Side-chain swaps in a minibinder against a bacterial nucleotidyltransferase family protein

The starting design is a 91-residue helical minibinder that lays its fourth helix against a bacterial nucleotidyltransferase family protein. All structures and effects on binding are computed rather than measured.

Target sequence: MKKDIDQILKTLQNLIPTLKEKYEISSIEVFRSYVNNLQKKNSDLDLLVTFKRTPGLLKYIKLENFLSDSLGIKVDLVMKNSIKPRFRESILSNTIPV

Starting design: SSKERRELKPIFRELLVLLMEEVAGNGVDKKELRRAVEKFMSAARPLLAAKPDDFDELAESLSAVRSASDSETKNENQIQFYQIFKKYFKF

The predicted pose of the binder on its target:
């Protein structure tokens, strides 16, 4: 089943208090295929994230799983600062902030 | 092959555990960590043989984890290594 971007954004907006309090997220944005309705039926949801302070790997994986469970879509959680400079303009020019 | 990809996942998990324990200060055996790195690299290399730039990216990300000195940089580099692995192997 293909999820609508508006439903995804609404769910993410409802999660923001938890994301900020428990996971210390500063920002979260949708990017890649879901932004332009290019997603295939089973496409992963790509999310860009920043943190107030970078979590340990276990907490990061738990956050990724929490988002996947909450949205019912496999989430690929990517740190914004991990994007290589040569790709940053094209990726960051086509995101939807939550 | 699909068998080789399946066998890489537990090797990757073992390596991640050792890397996380090192950041936690739990006294990781240096020889065990080096063997886990070598085992991972030996298993991953043939799966990316047709894409040497992709293997180089994976190898560089692991090297960055091992060279970082402060805990925040180690956390960032471990997360990056994890994400690069998932990009190539669908973990």
């Amino acid at each position: 089943m293909k999820k609508d971007i508006d439903q995804i954004l609404k769910t993410l907006q409802n999660l923001i208090p938890t994301l900020k309090e428990k996971y210390e997220i500063s920002s979260i944005e949708v990017f890649r295929s879901y932004v332009n309705n290019l997603q295939k039926k089973n496409s992963d949801l790509d999310l860009l994230v920043t943190f107030k302070r970078t979590p340990g790997l276990l907490k990061y994986i738990k956050l990724e799983n929490f988002l996947s469970d909450s949205l019912g879509i496999k989430v690929d959680l990517v740190m914004k600062n991990s994007i290589k400079p040569r790709f940053r303009e094209s990726i960051l020019s086509n995101t939807i902030p939550v | 092959s699909s068998k080789e990809r399946r066998e890489l996942k537990p090797i990757f998990r073992e390596l991640l555990v050792l890397l996380m324990e090192e950041v936690a200060g739990n006294g990781v055996d240096k020889k065990e960590l080096r063997r886990a790195v070598e085992k991972f690299m030996s298993a991953a290399r043939p799966l990316l043989a047709a894409k040497p730039d992709d293997f180089d990216e994976l190898a560089e990300s692991l090297s960055a984890v091992r060279s970082a000195s402060d805990s925040e940089t180690k956390n960032e580099n471990q997360i990056q290594f994890y994400q690069i692995f998932k990009k190539y192997f669908k973990f």

Binder Leu16 and Met20, in helix 1, join Gln78, Ile79 and Tyr82, in helix 4, around target Leu57. Earlier in helix 4, binder Glu72, Asn75 and Glu76 meet the target's Thr54–Gly56 loop, while further along Lys86 and the loop residue Lys90 pair with target carboxylates. Each trial swaps binder residues in the parent sequence, the best design so far.

1. Glutamate 57 goes to lysine, glutamate 72 to serine, glutamine 80 to methionine and tyrosine 82 to phenylalanine. The tyrosine touches target Leu57, Tyr60 and Ile61 and hydrogen-bonds to Glu64. The modelled interface deteriorates sharply. Met80 meets target Ser82, but Phe82 loses target Tyr60 and Glu64, so the missing hydroxyl may contribute.

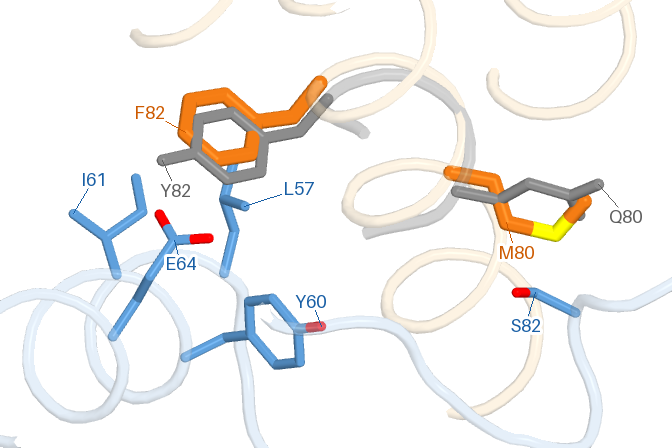
Tyrosine 82 to phenylalanine and glutamine 80 to methionine (old gray, new orange), near target Tyr60, Glu64 and Ser82 (blue). These views use one predicted model apiece and draw its polar contacts as dashes; the text counts only contacts that most of the models share.

2. The swaps are methionine 20 to phenylalanine, glutamate 72 to aspartate, tyrosine 82 to leucine and lysine 86 to arginine. The lysine forms salt bridges with target Glu64 and Asp76. The design ranks far worse. It cannot be placed reliably, leaving no contacts to interpret.

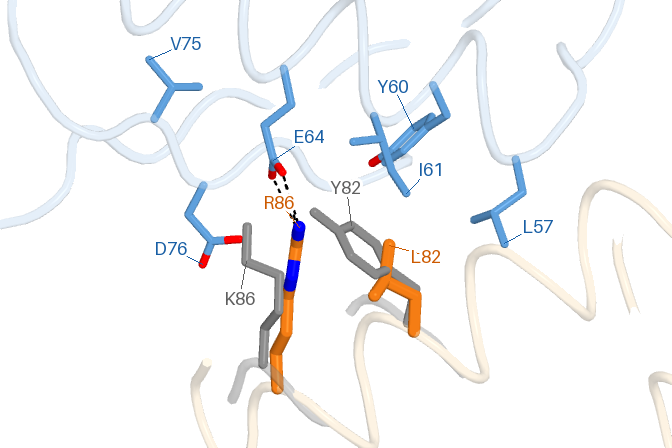
Tyrosine 82 to leucine and lysine 86 to arginine, near target Tyr60, Glu64 and Asp76.

3. Asparagine 75, against target Pro55 and Gly56, changes to glutamine, and glutamine 80, grazing target Ser82, to phenylalanine. The pair is predicted to destabilize the complex. Phe80 rests on target Ser82, but Gln75 loses target Pro55, perhaps fitting the loop less well.

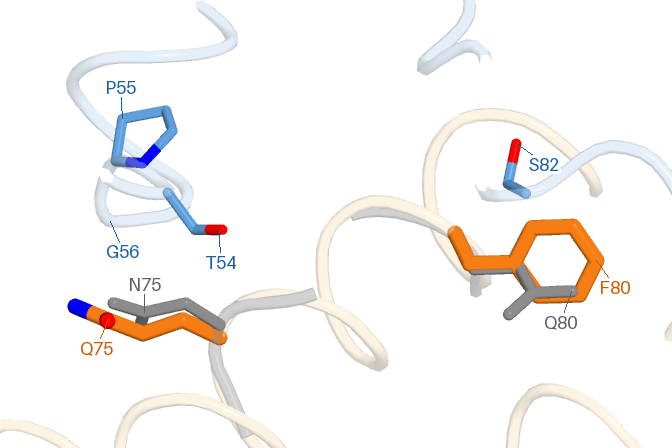
Asparagine 75 to glutamine and glutamine 80 to phenylalanine, near target Pro55, Gly56 and Ser82.

4. Methionine 20, on target Leu57 and Leu58, goes to tyrosine, and glutamate 57 in helix 3, brushing target Lys84, to tryptophan. The result ranks worse. Trp57 lies against that lysine, but Tyr20 keeps only target Leu58; a rigid ring may be awkward here.

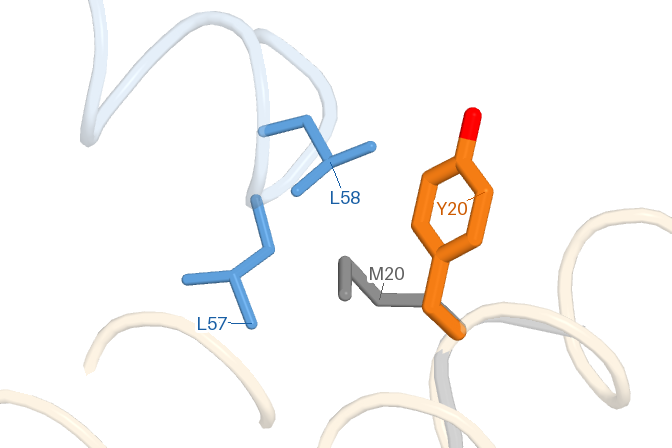
Methionine 20 to tyrosine, near target Leu57 and Leu58.

5. This trial takes glutamate 57 to valine, asparagine 75 to threonine, tyrosine 82 to asparagine and glutamine 83 to histidine. The glutamine hydrogen-bonds to target Glu64 and the Leu77 backbone. Severe destabilization is predicted. No dependable binding mode emerges, possibly because both aromatic packing and polar bonds are disturbed.

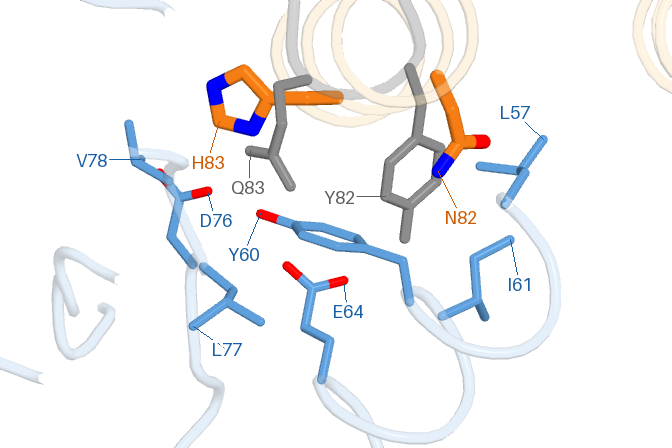
Tyrosine 82 to asparagine and glutamine 83 to histidine, near target Tyr60, Glu64 and Leu77.

6. Leucine 16 changes to methionine and glutamine 78 to glutamate, both at target Leu57, and the hydrogen-bonding glutamine 83 to valine. The modelled interface deteriorates. Met16 keeps its contact, Glu78 nearly loses it, and Val83 meets target Tyr60. Valine's side chain cannot bond to the target backbone, a plausible cost.

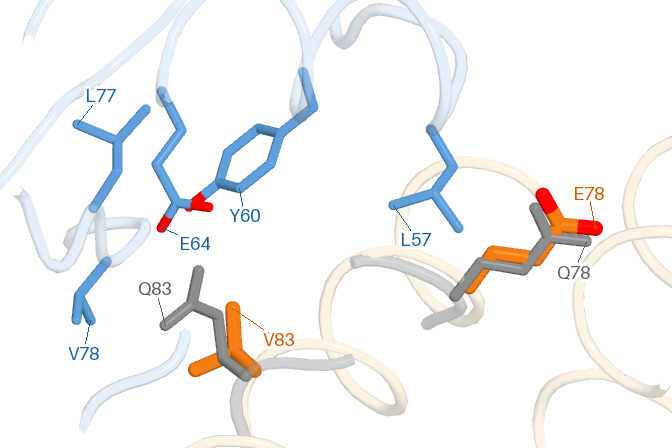
Glutamine 83 to valine and glutamine 78 to glutamate, near target Leu57, Tyr60 and Leu77.

7. Glutamate 76, which bonds to target Thr54 and touches Met79, goes to tyrosine, and terminal phenylalanine 91, skimming target Lys74, to glutamine. The modelled interface improves, and this becomes the parent sequence. Tyr76 spreads over target Met79, Asn81 and Ser82, and binder Ile79 gains target Pro55. Since Gln91 remains peripheral, the ring's broad packing is the likelier cause, though it is not isolated.

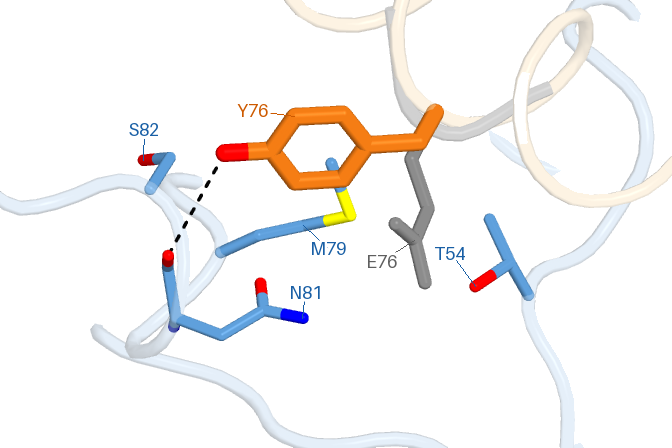
Glutamate 76 to tyrosine, near target Thr54, Met79, Asn81 and Ser82.

8. The swaps are leucine 16 to threonine, tyrosine 76 to asparagine, isoleucine 79 to valine and glutamine 83 to methionine. The isoleucine nestles among target Pro55, Leu57, Tyr60 and Met79. This variant ranks far worse. Val79 loses target Pro55, Asn76 shifts to target Thr54, and Met83 trades its hydrogen bond for packing. The smaller side chains probably cover the hydrophobic surface less well.

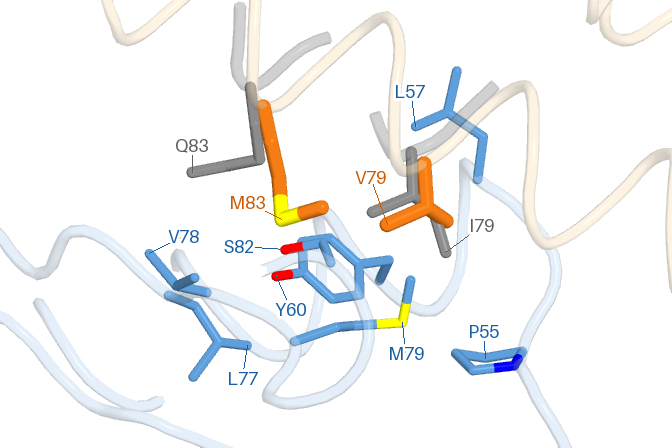
Isoleucine 79 to valine and glutamine 83 to methionine, near target Pro55, Tyr60 and Met79.

9. Leucine 16 goes to asparagine, tyrosine 76 to phenylalanine, isoleucine 79 to tyrosine and tyrosine 82 to phenylalanine, all at positions touching target Leu57 or Met79. The set is predicted to destabilize the complex greatly. The binder's placement becomes uncertain; a ring at position 79 may crowd the interface.

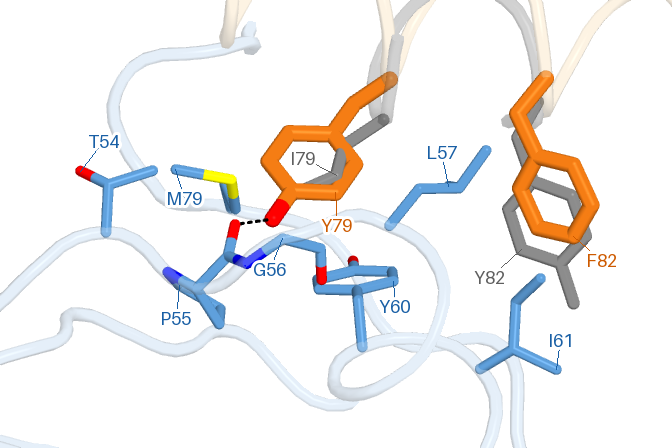
Isoleucine 79 to tyrosine and tyrosine 82 to phenylalanine, near target Leu57, Tyr60 and Met79.

10. Glutamate 72, now hydrogen-bonded to target Thr54, changes to leucine, alongside tyrosine 76 to glycine, isoleucine 79 to phenylalanine and tyrosine 82 to alanine. The ranking is far worse. No trustworthy arrangement results, plausibly because both tyrosine rings are gone and glycine tends to weaken helices.

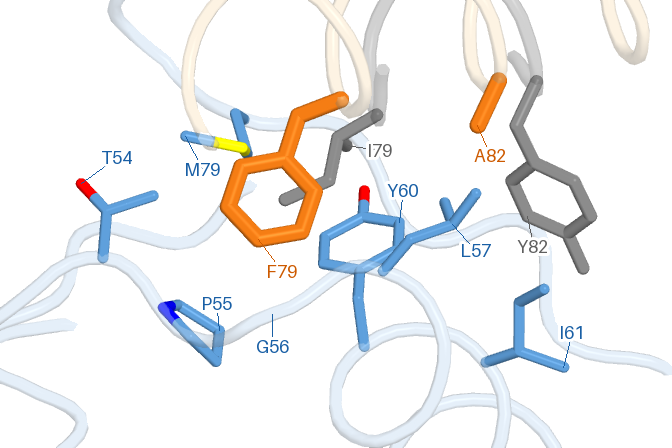
Isoleucine 79 to phenylalanine and tyrosine 82 to alanine, near target Leu57, Tyr60 and Ile61.

11. Leucine 16 goes to glutamate, asparagine 75 to serine and glutamine 80 to methionine. The two amides bond to the target's Thr54 backbone and Ser82, respectively. The modelled interface deteriorates. Met80 contacts target Met79 and Ser82, but Glu16 and Ser75 scarcely reach their partners. Charge probably suits target Leu57 poorly, and serine may be too short.

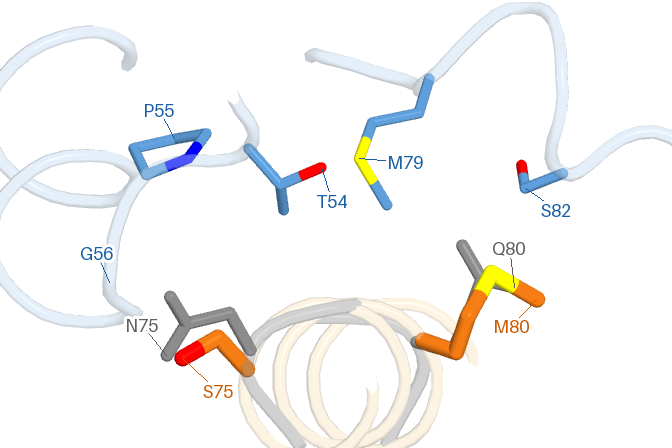
Asparagine 75 to serine and glutamine 80 to methionine, near target Thr54, Met79 and Ser82.

12. This trial takes glutamate 72 to phenylalanine, asparagine 75 to aspartate, tyrosine 76 to leucine and lysine 90, paired with target Asp44, to arginine. Strong destabilization is predicted. The salt bridge and the hydrogen bonds to target Thr54 vanish, and Leu76 retains only target Met79. These losses probably add up.

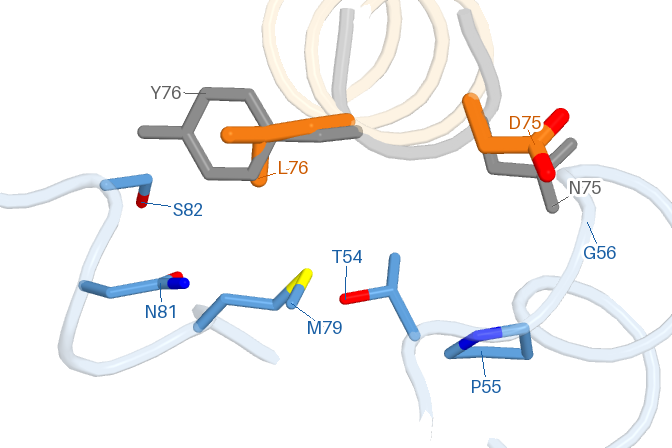
Tyrosine 76 to leucine and asparagine 75 to aspartate, near target Thr54, Met79 and Ser82.

13. Leucine 16, on target Leu57, changes to tyrosine, and lysine 86, bridging target Glu64 and Asp76, also to tyrosine. The design ranks far worse. Tyr16 keeps its contact, whereas Tyr86 merely grazes target Lys74, suggesting that lost charge pairing is the main cost.

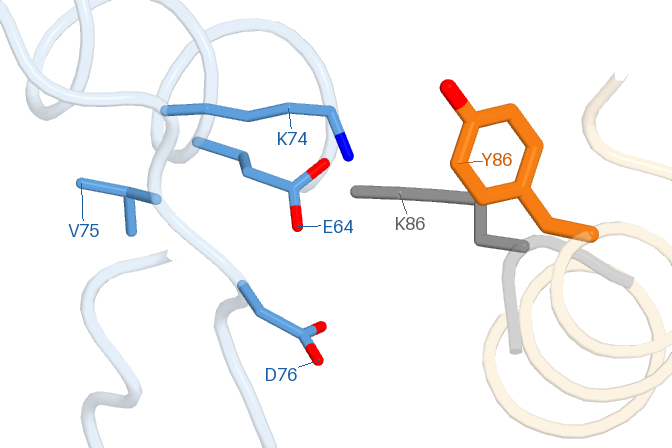
Lysine 86 to tyrosine, near target Glu64, Lys74 and Asp76.

14. Glutamate 72 goes to isoleucine and tyrosine 82 to tryptophan, replacing the hydrogen-bond partners of target Thr54 and Glu64. The modelled interface deteriorates markedly. Trp82 preserves the packing without the bond, Ile72 disengages, and binder Asn75 also loses target Thr54. Hydrophobic bulk apparently cannot replace these polar links.

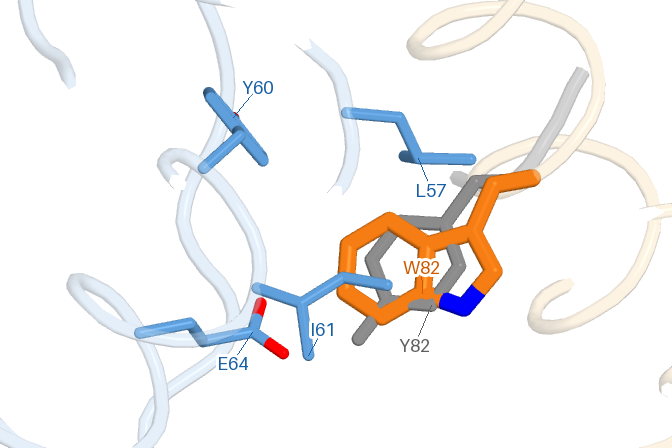
Tyrosine 82 to tryptophan, near target Leu57, Tyr60, Ile61 and Glu64.

15. Lysine 9, without a steady target contact, changes to isoleucine; methionine 20, on target Leu57 and Leu58, to alanine; and asparagine 75, on the target loop, to arginine. The swaps are predicted to stabilize the complex and are carried forward. Ala20 touches target Leu58, Arg75 preserves the loop contacts, and binder Gln83 gains a bond to target Tyr60, though binder Glu72 loosens. These mixed changes do not clearly explain the gain.

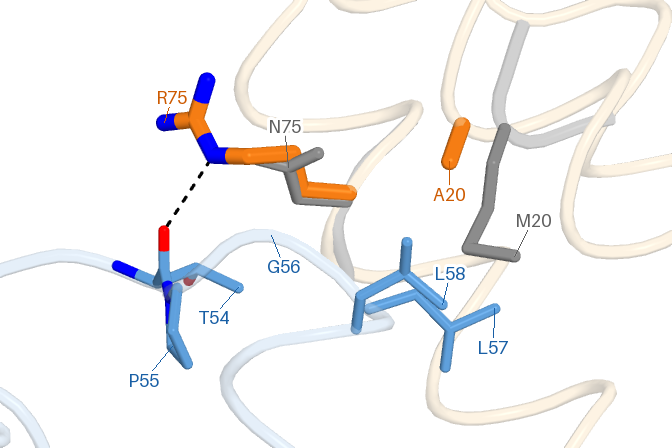
Asparagine 75 to arginine and methionine 20 to alanine, near target Thr54, Leu57 and Leu58.

16. Methionine 41 in helix 2, off the interface, goes to leucine, and glutamine 83, bonded to target Tyr60 and Leu77, to arginine. The ranking is essentially unchanged, and the parent sequence stays. Arg83 keeps the backbone bond and pairs with target Asp76, which binder Lys86 relinquishes, so gain and loss may cancel.

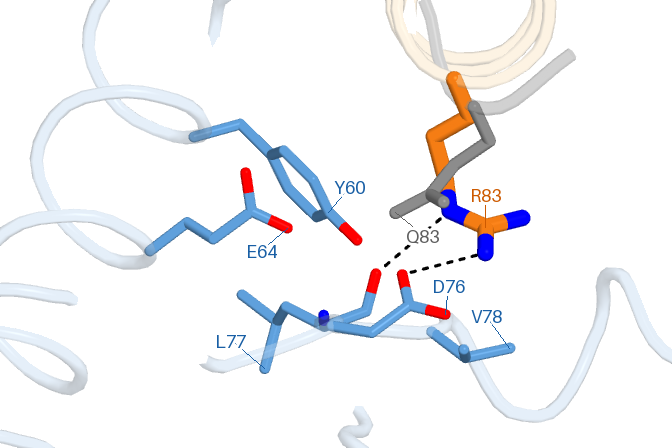
Glutamine 83 to arginine, near target Tyr60, Asp76 and Leu77.

17. Arginine 75, on the target loop, returns to asparagine, and glutamine 78, on target Leu57, goes to asparagine. Off the interface, valine 65 changes to alanine and isoleucine 84 to threonine. The design ranks better and becomes the parent sequence. Both asparagines keep their predecessors' contacts, and binder Glu72 settles back against target Thr54. The helix may sit more snugly, but no single swap can be credited.

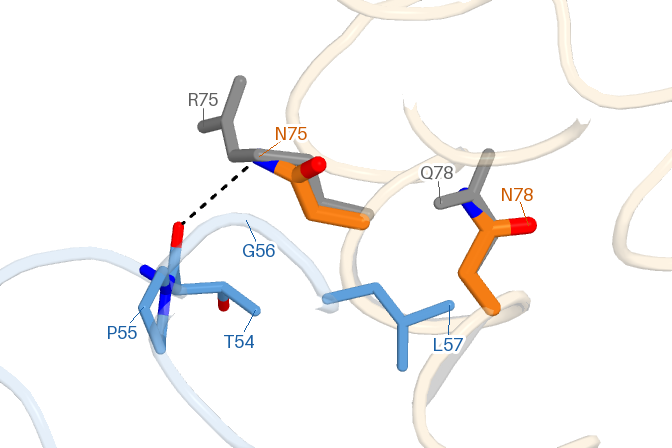
Arginine 75 to asparagine and glutamine 78 to asparagine, near target Thr54 through Leu57.

18. Glutamate 57, brushing target Lys84, goes to alanine; tyrosine 76, on target Met79 and Ser82, to lysine; and asparagine 78, on target Leu57, to serine. The modelled interface deteriorates steeply. Lys76 bonds to the target's Asn81 backbone, Ser78 makes little contact, and the bonds to target Thr54 disappear. New backbone bonds apparently fail to offset these losses and the missing ring.

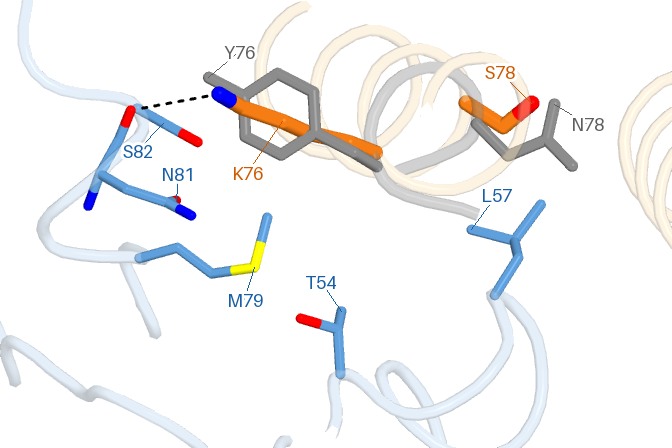
Tyrosine 76 to lysine and asparagine 78 to serine, near target Leu57, Met79 and Asn81.

The best design comes from trial 17, building on trials 7 and 15. It ranks far better than the start, and its interface is predicted with confidence.

Final design: SSKERRELIPIFRELLVLLAEEVAGNGVDKKELRRAVEKFMSAARPLLAAKPDDFDELAESLSAARSASDSETKNYNNIQFYQTFKKYFKQ

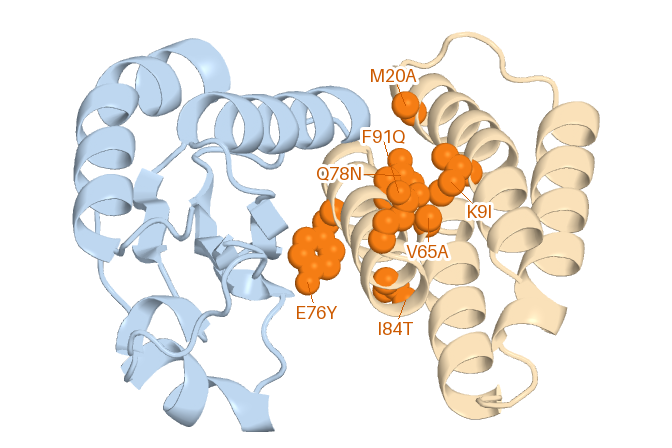
The final complex, with the target pale blue, the binder pale orange and side chains that differ from the start as orange spheres.

The predictions favor a binder whose fourth helix covers target Leu57, Tyr60, Ile61 and Met79, using isoleucine at position 79 and tyrosines at 76 and 82, the latter also bonding to target Glu64. Leucine at 16 and an amide at 78 complete this patch, and alanine suffices at 20. Around it, they favor polar partners: binder Glu72 and asparagine or arginine at 75 for target Thr54, glutamine or arginine at 83 for the target's Leu77 backbone, and lysines at 86 and 90 for the target's carboxylates.

Because swaps always come in groups, each preference is an inference. The predictions disfavor designs that replace either tyrosine, resize binder Ile79, put a ring at 20 or a charge beside target Leu57, or give up the Thr54 hydrogen bonds or the positive charge at binder position 86.